# Minibinder variants against a YbaB/EbfC protein

The target is a YbaB/EbfC DNA-binding family protein from Actinomycetes.

Target sequence: MDESILDPGGARARLAAWKGRIDKLAADTQAMSDRFQAVRITANDSTGLTEVTIDSTGALVDLKLTDRIQRVAPAVVAQTIMATLGEARTRLAERSQEIIAETVGTESATARAVSDSVGRHLRGDPPPKRPSAPDEDDGDYDTRSYLGGR

Starting binder: SSIAADAIRAKVGELQRALRRLGRLAARLERKLRADPGDRDSQAYLDDTRRIMREWRRMIAAA

The two are predicted to dock like this:
């Protein structure tokens, strides 16, 4: 049974299953990348001073100010812009998680790594000691580590 | 690093690990065929395995 992976009987079915998983992983990665490239998050402050727009990297791609800034101290305008940008970044994190869940699901090693990254991003915590290494299982389609060599 | 970049990096890691598993399978099939060179079914298995590995390397390089 363990050595049956080398048996040509059933080989086509095993390779088809592996290729199917691989093609799905690649397609999900491409879909996720395309979705991120299209992301624009727009946030406004509650008093109508500013509107900020960011892309998936968090870069500011548009900033609008209203005439109301003329009745507000410049320091308050600056604080309002920074707070609104923070709100946009929080929404970006939420949208990014939604995109990942919709393209790859919530149980993959990818989804777990992203959940950890989101937590670090929102808290400002330093990276964990093992950011992506905990998923050393080979998956369920091959339950044995036949040869450990690389 | 952004959440988007971390997600892409994790997916590429999954693909790279799967490629390494196929490489180990190919190496074992090569050993089997050295002991029995006339096994056409095992040769076809190796050829298919190598084809999938080549396609996958191209996808990773393009990403």
């Amino acid at each position: 049974m363990d050595e049956s992976i080398l048996d040509p009987g059933g080989a086509r079915a095993r390779l088809a299953a592996w290729k199917g998983r691989i093609d799905k992983l690649a397609a999900d990665t491409q879909a996720m990348s395309d979705r991120f490239q299209a992301v624009r998050i727009t946030a406004n402050d509650s008093t109508g001073l500013t509107e900020v727009t960011i892309d998936s990297t968090g870069a500011l791609v548009d900033l609008k100010l209203t005439d109301r800034i003329q009745r507000v101290a410049p320091a308050v305008v600056a604080q309002t812009i920074m707070a609104t940008l923070g709100e946009a970044r929080t929404r970006l994190a939420e949208r990014s998680q939604e995109i990942i869940a919709e393209t790859v699901g919530t149980e993959s090693a990818t989804a777990r790594a992203v959940s950890d990254s989101v937590g670090r991003h929102l808290r400002g915590d330093p990276p964990p000691k093992r950011p992506s290494a905990p998923d050393e299982d080979d998956g369920d389609y091959d339950t044995r580590s036949y040869l450990g060599g690389r | 690093s952004s959440i988007a970049a971390d997600a892409i990096r994790a997916k590429v890691g999954e693909l790279q690990r799967a490629l390494r598993r196929l490489g180990r399978l190919a190496a074992r099939l090569e050993r089997k065929l050295r002991a029995d060179p006339g096994d056409r079914d095992s040769q076809a298995y190796l050829d298919d395995t190598r084809r999938i590995m080549r396609e996958w390397r191209r996808m990773i390089a393009a990403a």

All structures and outcomes here are model predictions, not experimental measurements.

## Candidate 1

Q: Does Asp6→Gln, in the binder's first helix, loosen its hold on the target?

A: No, the predicted hold is about the same. Both side chains hydrogen-bond to target Ser117, suggesting that this contact needs no negative charge. The starting design remains the baseline.

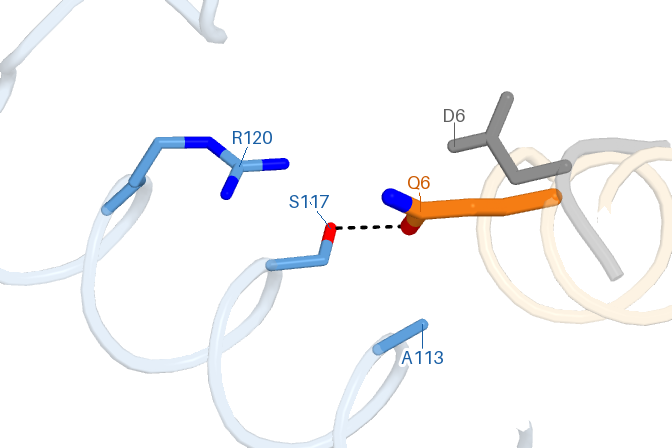
Asp6→Gln, with the old side chain gray, the new one orange, and target Ala113, Ser117 and Arg120 blue. Only one of the repeated predictions is pictured each time, with dashes for its possible hydrogen bonds; a bond that most other predictions lack is treated as absent in the text.

## Candidate 2

Q: Quick check on Tyr45→Glu, in the second helix: gain, loss, or wash?

A: A large predicted loss. Tyrosine lies against target Leu6, Asp7, Ala11 and Leu15 and hydrogen-bonds to the Ile5 backbone. With glutamate, no reliable complex emerges, perhaps because this partly nonpolar patch tolerates a carboxylate poorly. Tyrosine stays.

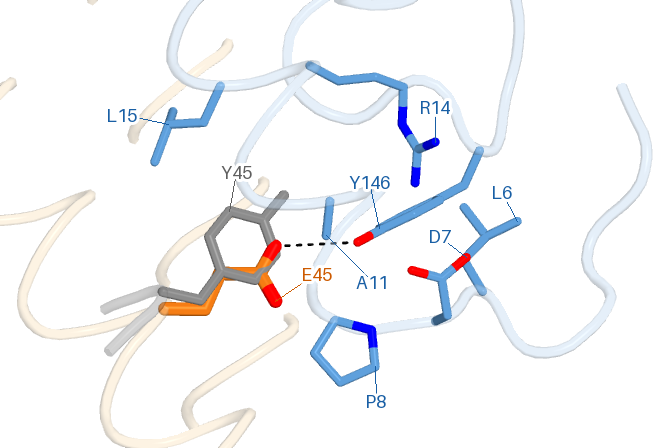
Tyr45→Glu with target Leu6, Asp7, Ala11 and Leu15.

## Candidate 3

Q: How would Ala7→Val, in the first helix, change the interaction?

A: It is predicted to strengthen it. Alanine touches target Met32, Ile100 and Val114. Valine trades Ile100 for Thr29 and Ser33 as the binder shifts, and binder Ile3 reaches target Phe36. The branched side chain probably fills the space between target helices better. This becomes the baseline.

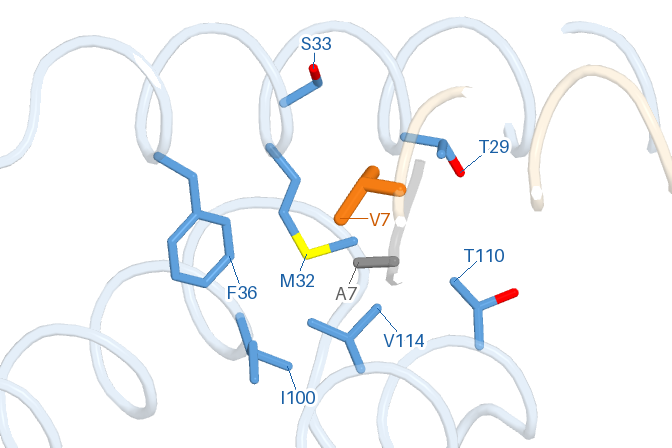
Ala7→Val with target Thr29, Met32, Ser33, Ile100 and Val114.

## Candidate 4

Q: How does Lys11→Glu with Leu15→Trp, both in the first helix, stack up against the baseline?

A: Far behind in predicted binding, so both are dropped. Lysine contacts target Ala26 and Thr29 and hydrogen-bonds to Gln30, while leucine grazes target Ile22 and Ala26. The variant cannot be placed reliably; charge reversal, added bulk or both could be responsible.

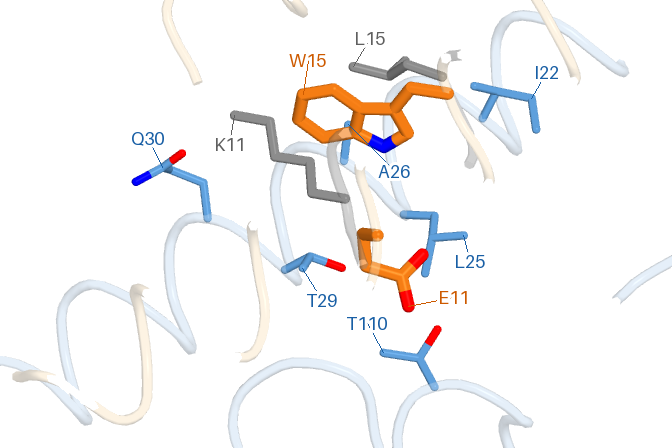
Lys11→Glu and Leu15→Trp overlaid on the baseline pose, with target Ile22, Ala26 and Gln30.

## Candidate 5

Q: True or false: Ile3→Met with Arg21→Met, both in the first helix, would boost affinity.

A: False; predicted affinity falls. The binder shifts, and its residue 3 leaves a site including target Phe36, Val118 and His121 for Ile100. Its residue 21 exchanges target Trp18, Asp142 and a Gly139 backbone hydrogen bond for Val118 and Leu122. Either mutation could be responsible, and neither is kept.

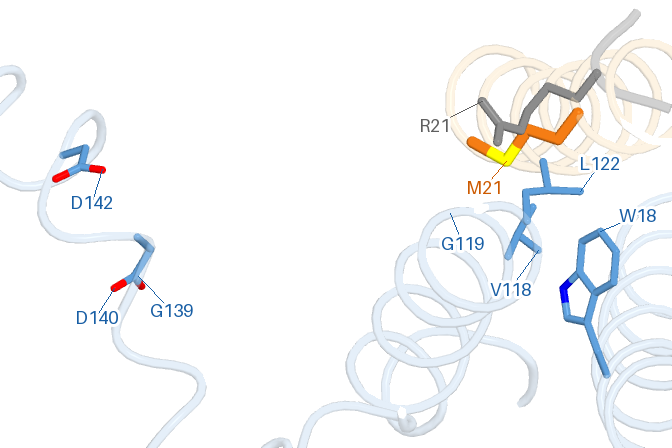
Arg21→Met with target Trp18, Val118, Leu122 and Gly139.

## Candidate 6

Q: Does Glu14→Trp, in the first helix, weaken the binder's grip?

A: No, the modelled grip hardly changes. Tryptophan keeps the contact with target Leu25 and adds Pro134, while binder Arg28 gains hydrogen bonds to the backbone of target Leu147 and Arg150. These extra contacts bring no clear benefit, and the baseline stands.

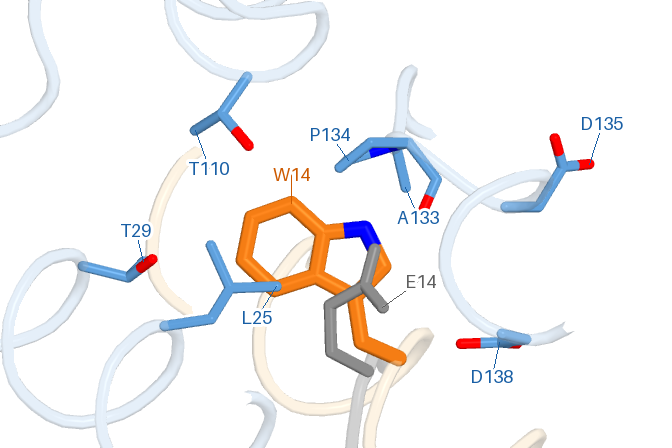
Glu14→Trp with target Leu25 and Pro134.

## Candidate 7

Q: Arg21→Lys with Asp39→Pro: gain, loss, or wash?

A: A large computed loss. Lysine still touches target Trp18, but its hydrogen bond moves from the Gly139 backbone to that of Asp140. The binder shifts, parting its Ile3 from target Phe36. Binder loop position 39 makes no lasting contact either way, though proline might distort the turn between helices. Both are discarded.

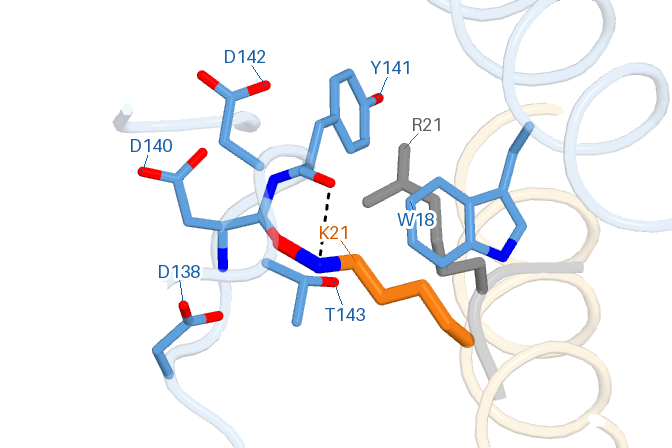
Arg21→Lys, with the old binder overlaid on the new pose, near target Trp18, Asp140 and Tyr141.

## Candidate 8

Q: How would Ile3→Leu change the interaction?

A: It is expected to weaken it. The binder adopts a different pose, with leucine against target Gln97 and Ile100 instead of the site around Phe36, Val118 and His121. The two side chains are isomers, so shape appears to matter beyond hydrophobicity. Isoleucine stays.

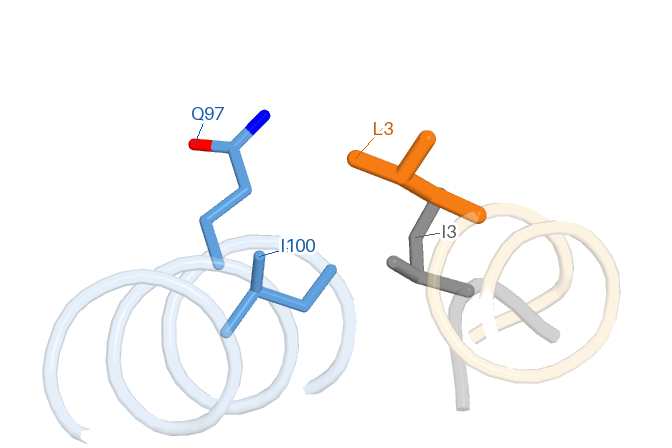
Ile3→Leu, with the old binder overlaid on the new pose, near target Gln97 and Ile100.

## Candidate 9

Q: How does Arg17→Asp with Arg21→Val, both in the first helix, compare with the baseline?

A: Behind it in predicted binding, so neither is kept. Binder residue 17 goes from brushing target Asp135 to brushing Tyr141. Valine retains target Trp18 but loses the Gly139 hydrogen bond, and the pose shifts. Removing two positive charges and adding a negative one may suit this acidic target loop poorly.

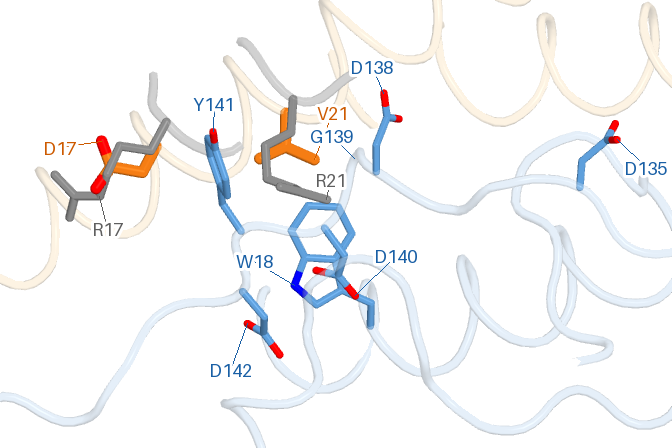
Arg17→Asp and Arg21→Val with target Trp18, Asp135, Gly139 and Tyr141.

## Candidate 10

Q: True or false: Tyr45→Glu would raise affinity now that the binder carries Val7.

A: False; predicted affinity drops sharply. Tyrosine here rests on target Ala11, Arg12, Leu15 and Tyr146 and hydrogen-bonds to Tyr141. Glutamate again leaves the binder's placement uncertain, suggesting that the nearby arginine cannot offset the cost of burying an acid. The baseline stands.

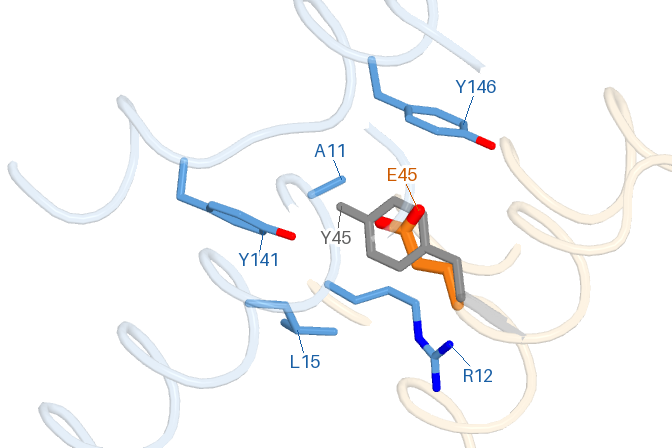
Tyr45→Glu overlaid on the baseline pose, with target Arg12, Leu15, Tyr141 and Tyr146.

## Candidate 11

Q: Does Glu14→Ser with Arg17→Ala reduce the binder's hold?

A: No, the predicted hold becomes firmer. Glutamate sits against target Leu25, whereas serine only skims Leu25 and Pro134. Alanine meets target Glu136, replacing arginine's faint contact with Asp135. These contacts do not readily explain the gain, and neither mutation can take sole credit. The pair enters the baseline.

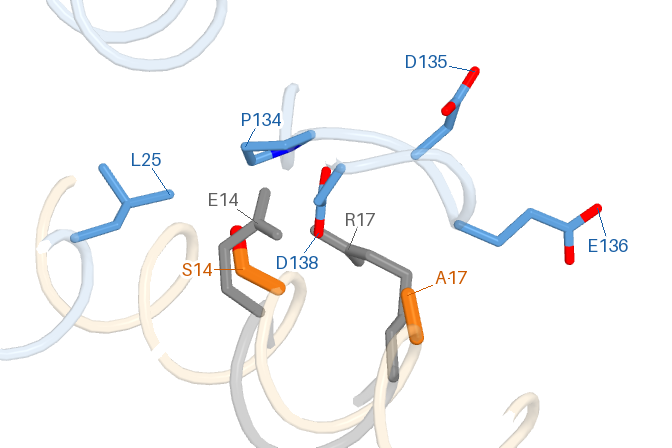
Glu14→Ser and Arg17→Ala with target Leu25, Pro134, Asp135 and Glu136.

## Candidate 12

Q: Quick check on Tyr45→Ala: gain, loss, or wash?

A: A predicted wash. Of tyrosine's contacts, only a light touch on target Arg12 remains, while binder Asp6 gains a salt bridge to target Arg120. Glutamate's penalty here therefore probably reflects its charge more than the missing ring. The baseline keeps tyrosine.

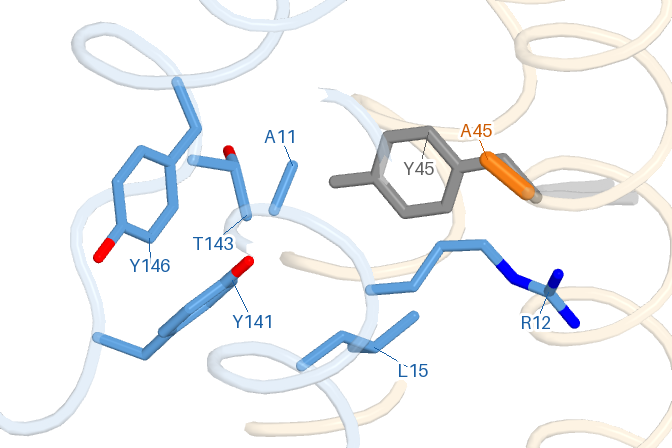
Tyr45→Ala with target Arg12, Leu15, Tyr141 and Tyr146.

## Candidate 13

Q: How would Ala44→Gln with Thr49→Trp, both in the second helix, change the interaction?

A: They are predicted to weaken it greatly. Alanine sits against target Arg12, and threonine just reaches target Leu15. The variant has no dependable pose. Larger side chains might crowd this target helix, but their effects cannot be separated. Neither is retained.

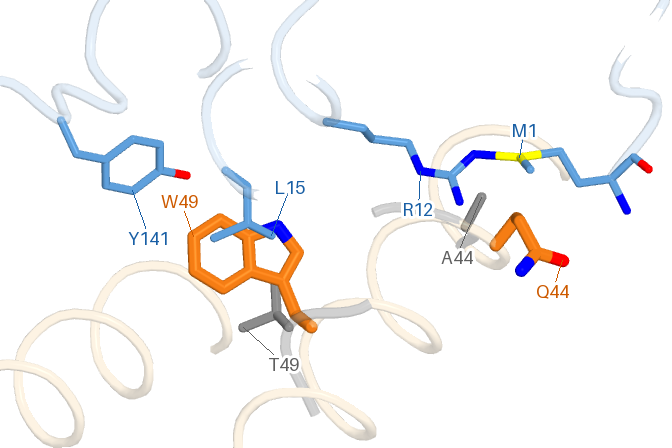
Ala44→Gln and Thr49→Trp overlaid on the baseline pose, with target Arg12, Leu15 and Tyr141.

## Candidate 14

Q: How does Ala17→Leu with Glu55→Arg stack up against the baseline?

A: Roughly level in computed binding. Leucine touches target Glu136 as alanine does. In the binder's second helix, Glu55 forms a salt bridge with target Lys19 but sits near the like-charged Asp23. Arginine reverses those relationships, plausibly an even trade. The baseline is unchanged.

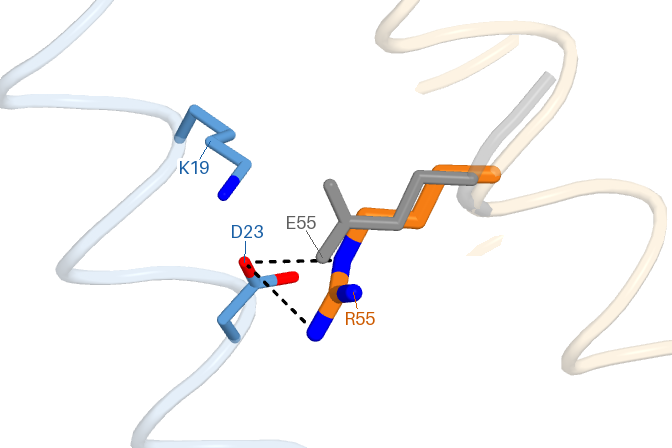
Glu55→Arg with target Lys19 and Asp23.

## Candidate 15

Q: True or false: Ala10→Ile with Ala17→Arg, both in the first helix, would boost affinity.

A: True, predicted affinity rises. Binder residue 10 goes from grazing target Pro134 to nestling against Ala113 and Val114. The restored arginine exchanges contact with target Glu136 for salt bridges to Asp135 and Asp138. Nonpolar packing and charge pairing may both contribute, and both mutations are carried forward.

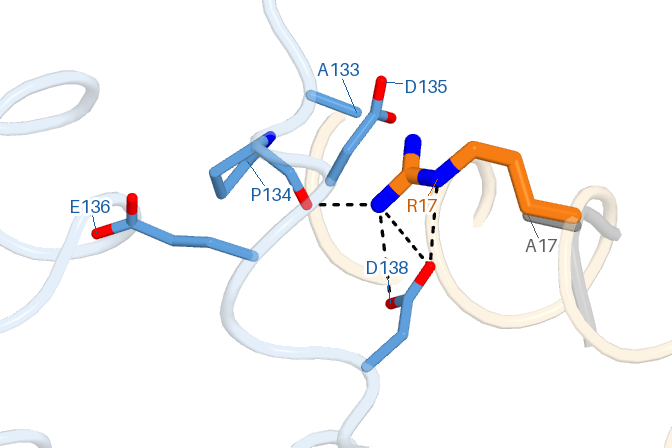
Ala17→Arg with target Asp135, Glu136 and Asp138.

## Candidate 16

Q: Does Asp6→Phe with Asp48→Ser loosen the binder's hold?

A: Yes, the predicted hold is much weaker. Phenylalanine loses the hydrogen bonds to target Ser117 and His121 and finds no stable partner. Serine, in the second helix, gives up a salt bridge to target Arg12 and merely brushes Leu15. The binder also shifts. Either polar loss could matter, and both aspartates stay.

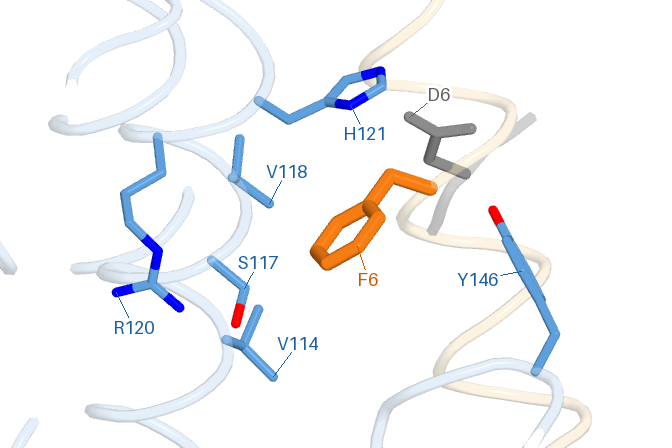
Asp6→Phe with target Ser117, Arg120 and His121.

## Candidate 17

Q: Tyr45→Ala, now alongside binder Ile10 and Arg17: gain, loss, or wash?

A: Again a predicted wash. Alanine touches only target Tyr146, and binder Ser42 loses its hydrogen bonds to that residue. The ring seems dispensable despite its broad contacts. The baseline stands.

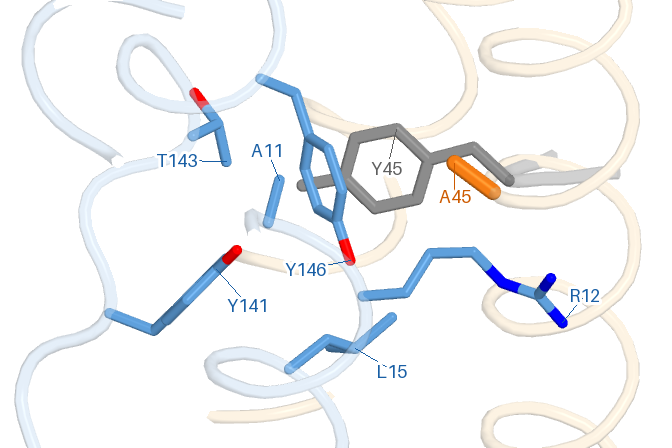
Tyr45→Ala with target Ala11, Arg12, Tyr141 and Tyr146.

## Candidate 18

Q: How would Arg21→Thr with Tyr45→Trp change the interaction?

A: It is predicted to change little. Threonine retains target Trp18 but loses hydrogen bonds to the Gly139 and Tyr141 backbone. Tryptophan still hydrogen-bonds to target Tyr141 and reaches Thr143 and Leu147, leaving Leu15. The mutations may offset each other or both be neutral. Neither is adopted.

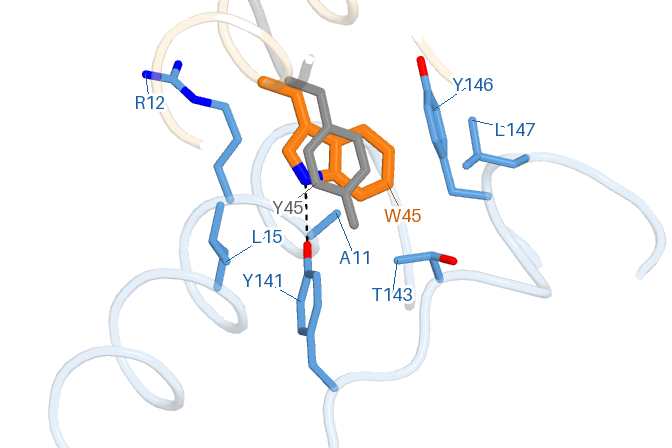
Tyr45→Trp with target Tyr141, Thr143, Tyr146 and Leu147.

## What this target wants

Candidate 15 is the best overall, with predicted binding far better than the start and a confidently modelled interface. Its net mutations are Ala7→Val, Ala10→Ile and Glu14→Ser.

Final binder: SSIAADVIRIKVGSLQRALRRLGRLAARLERKLRADPGDRDSQAYLDDTRRIMREWRRMIAAA

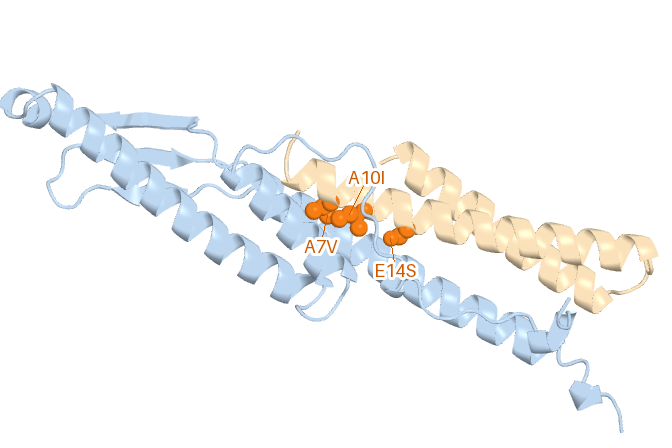
The final complex, with the target pale blue, the binder pale orange and side chains that differ from the start as orange spheres.

The predictions favor branched nonpolar side chains at binder positions 3, 7 and 10, facing target Met32, Phe36, Ala113, Val114 and Val118. Single mutations support the binder's Ile3 and Val7, while its Ile10 is tested only in a pair.

They also favor complementary polar groups, though the evidence comes from paired mutations. Binder Asp6 meets target Ser117 and His121, binder Lys11 meets target Gln30, and binder Asp48 meets target Arg12. The binder's Arg17 and Arg21 engage the target's acidic loop, although neither appears indispensable.

Binder position 14 does well with a small serine, position 55 appears to accept either charge, and position 45 tolerates alanine or an aromatic ring. The predictions argue against glutamate at 45 and leucine at 3. More tentatively, they disfavor acids at 11 and 17, added bulk at 15, 44 and 49, and proline in the binder's loop.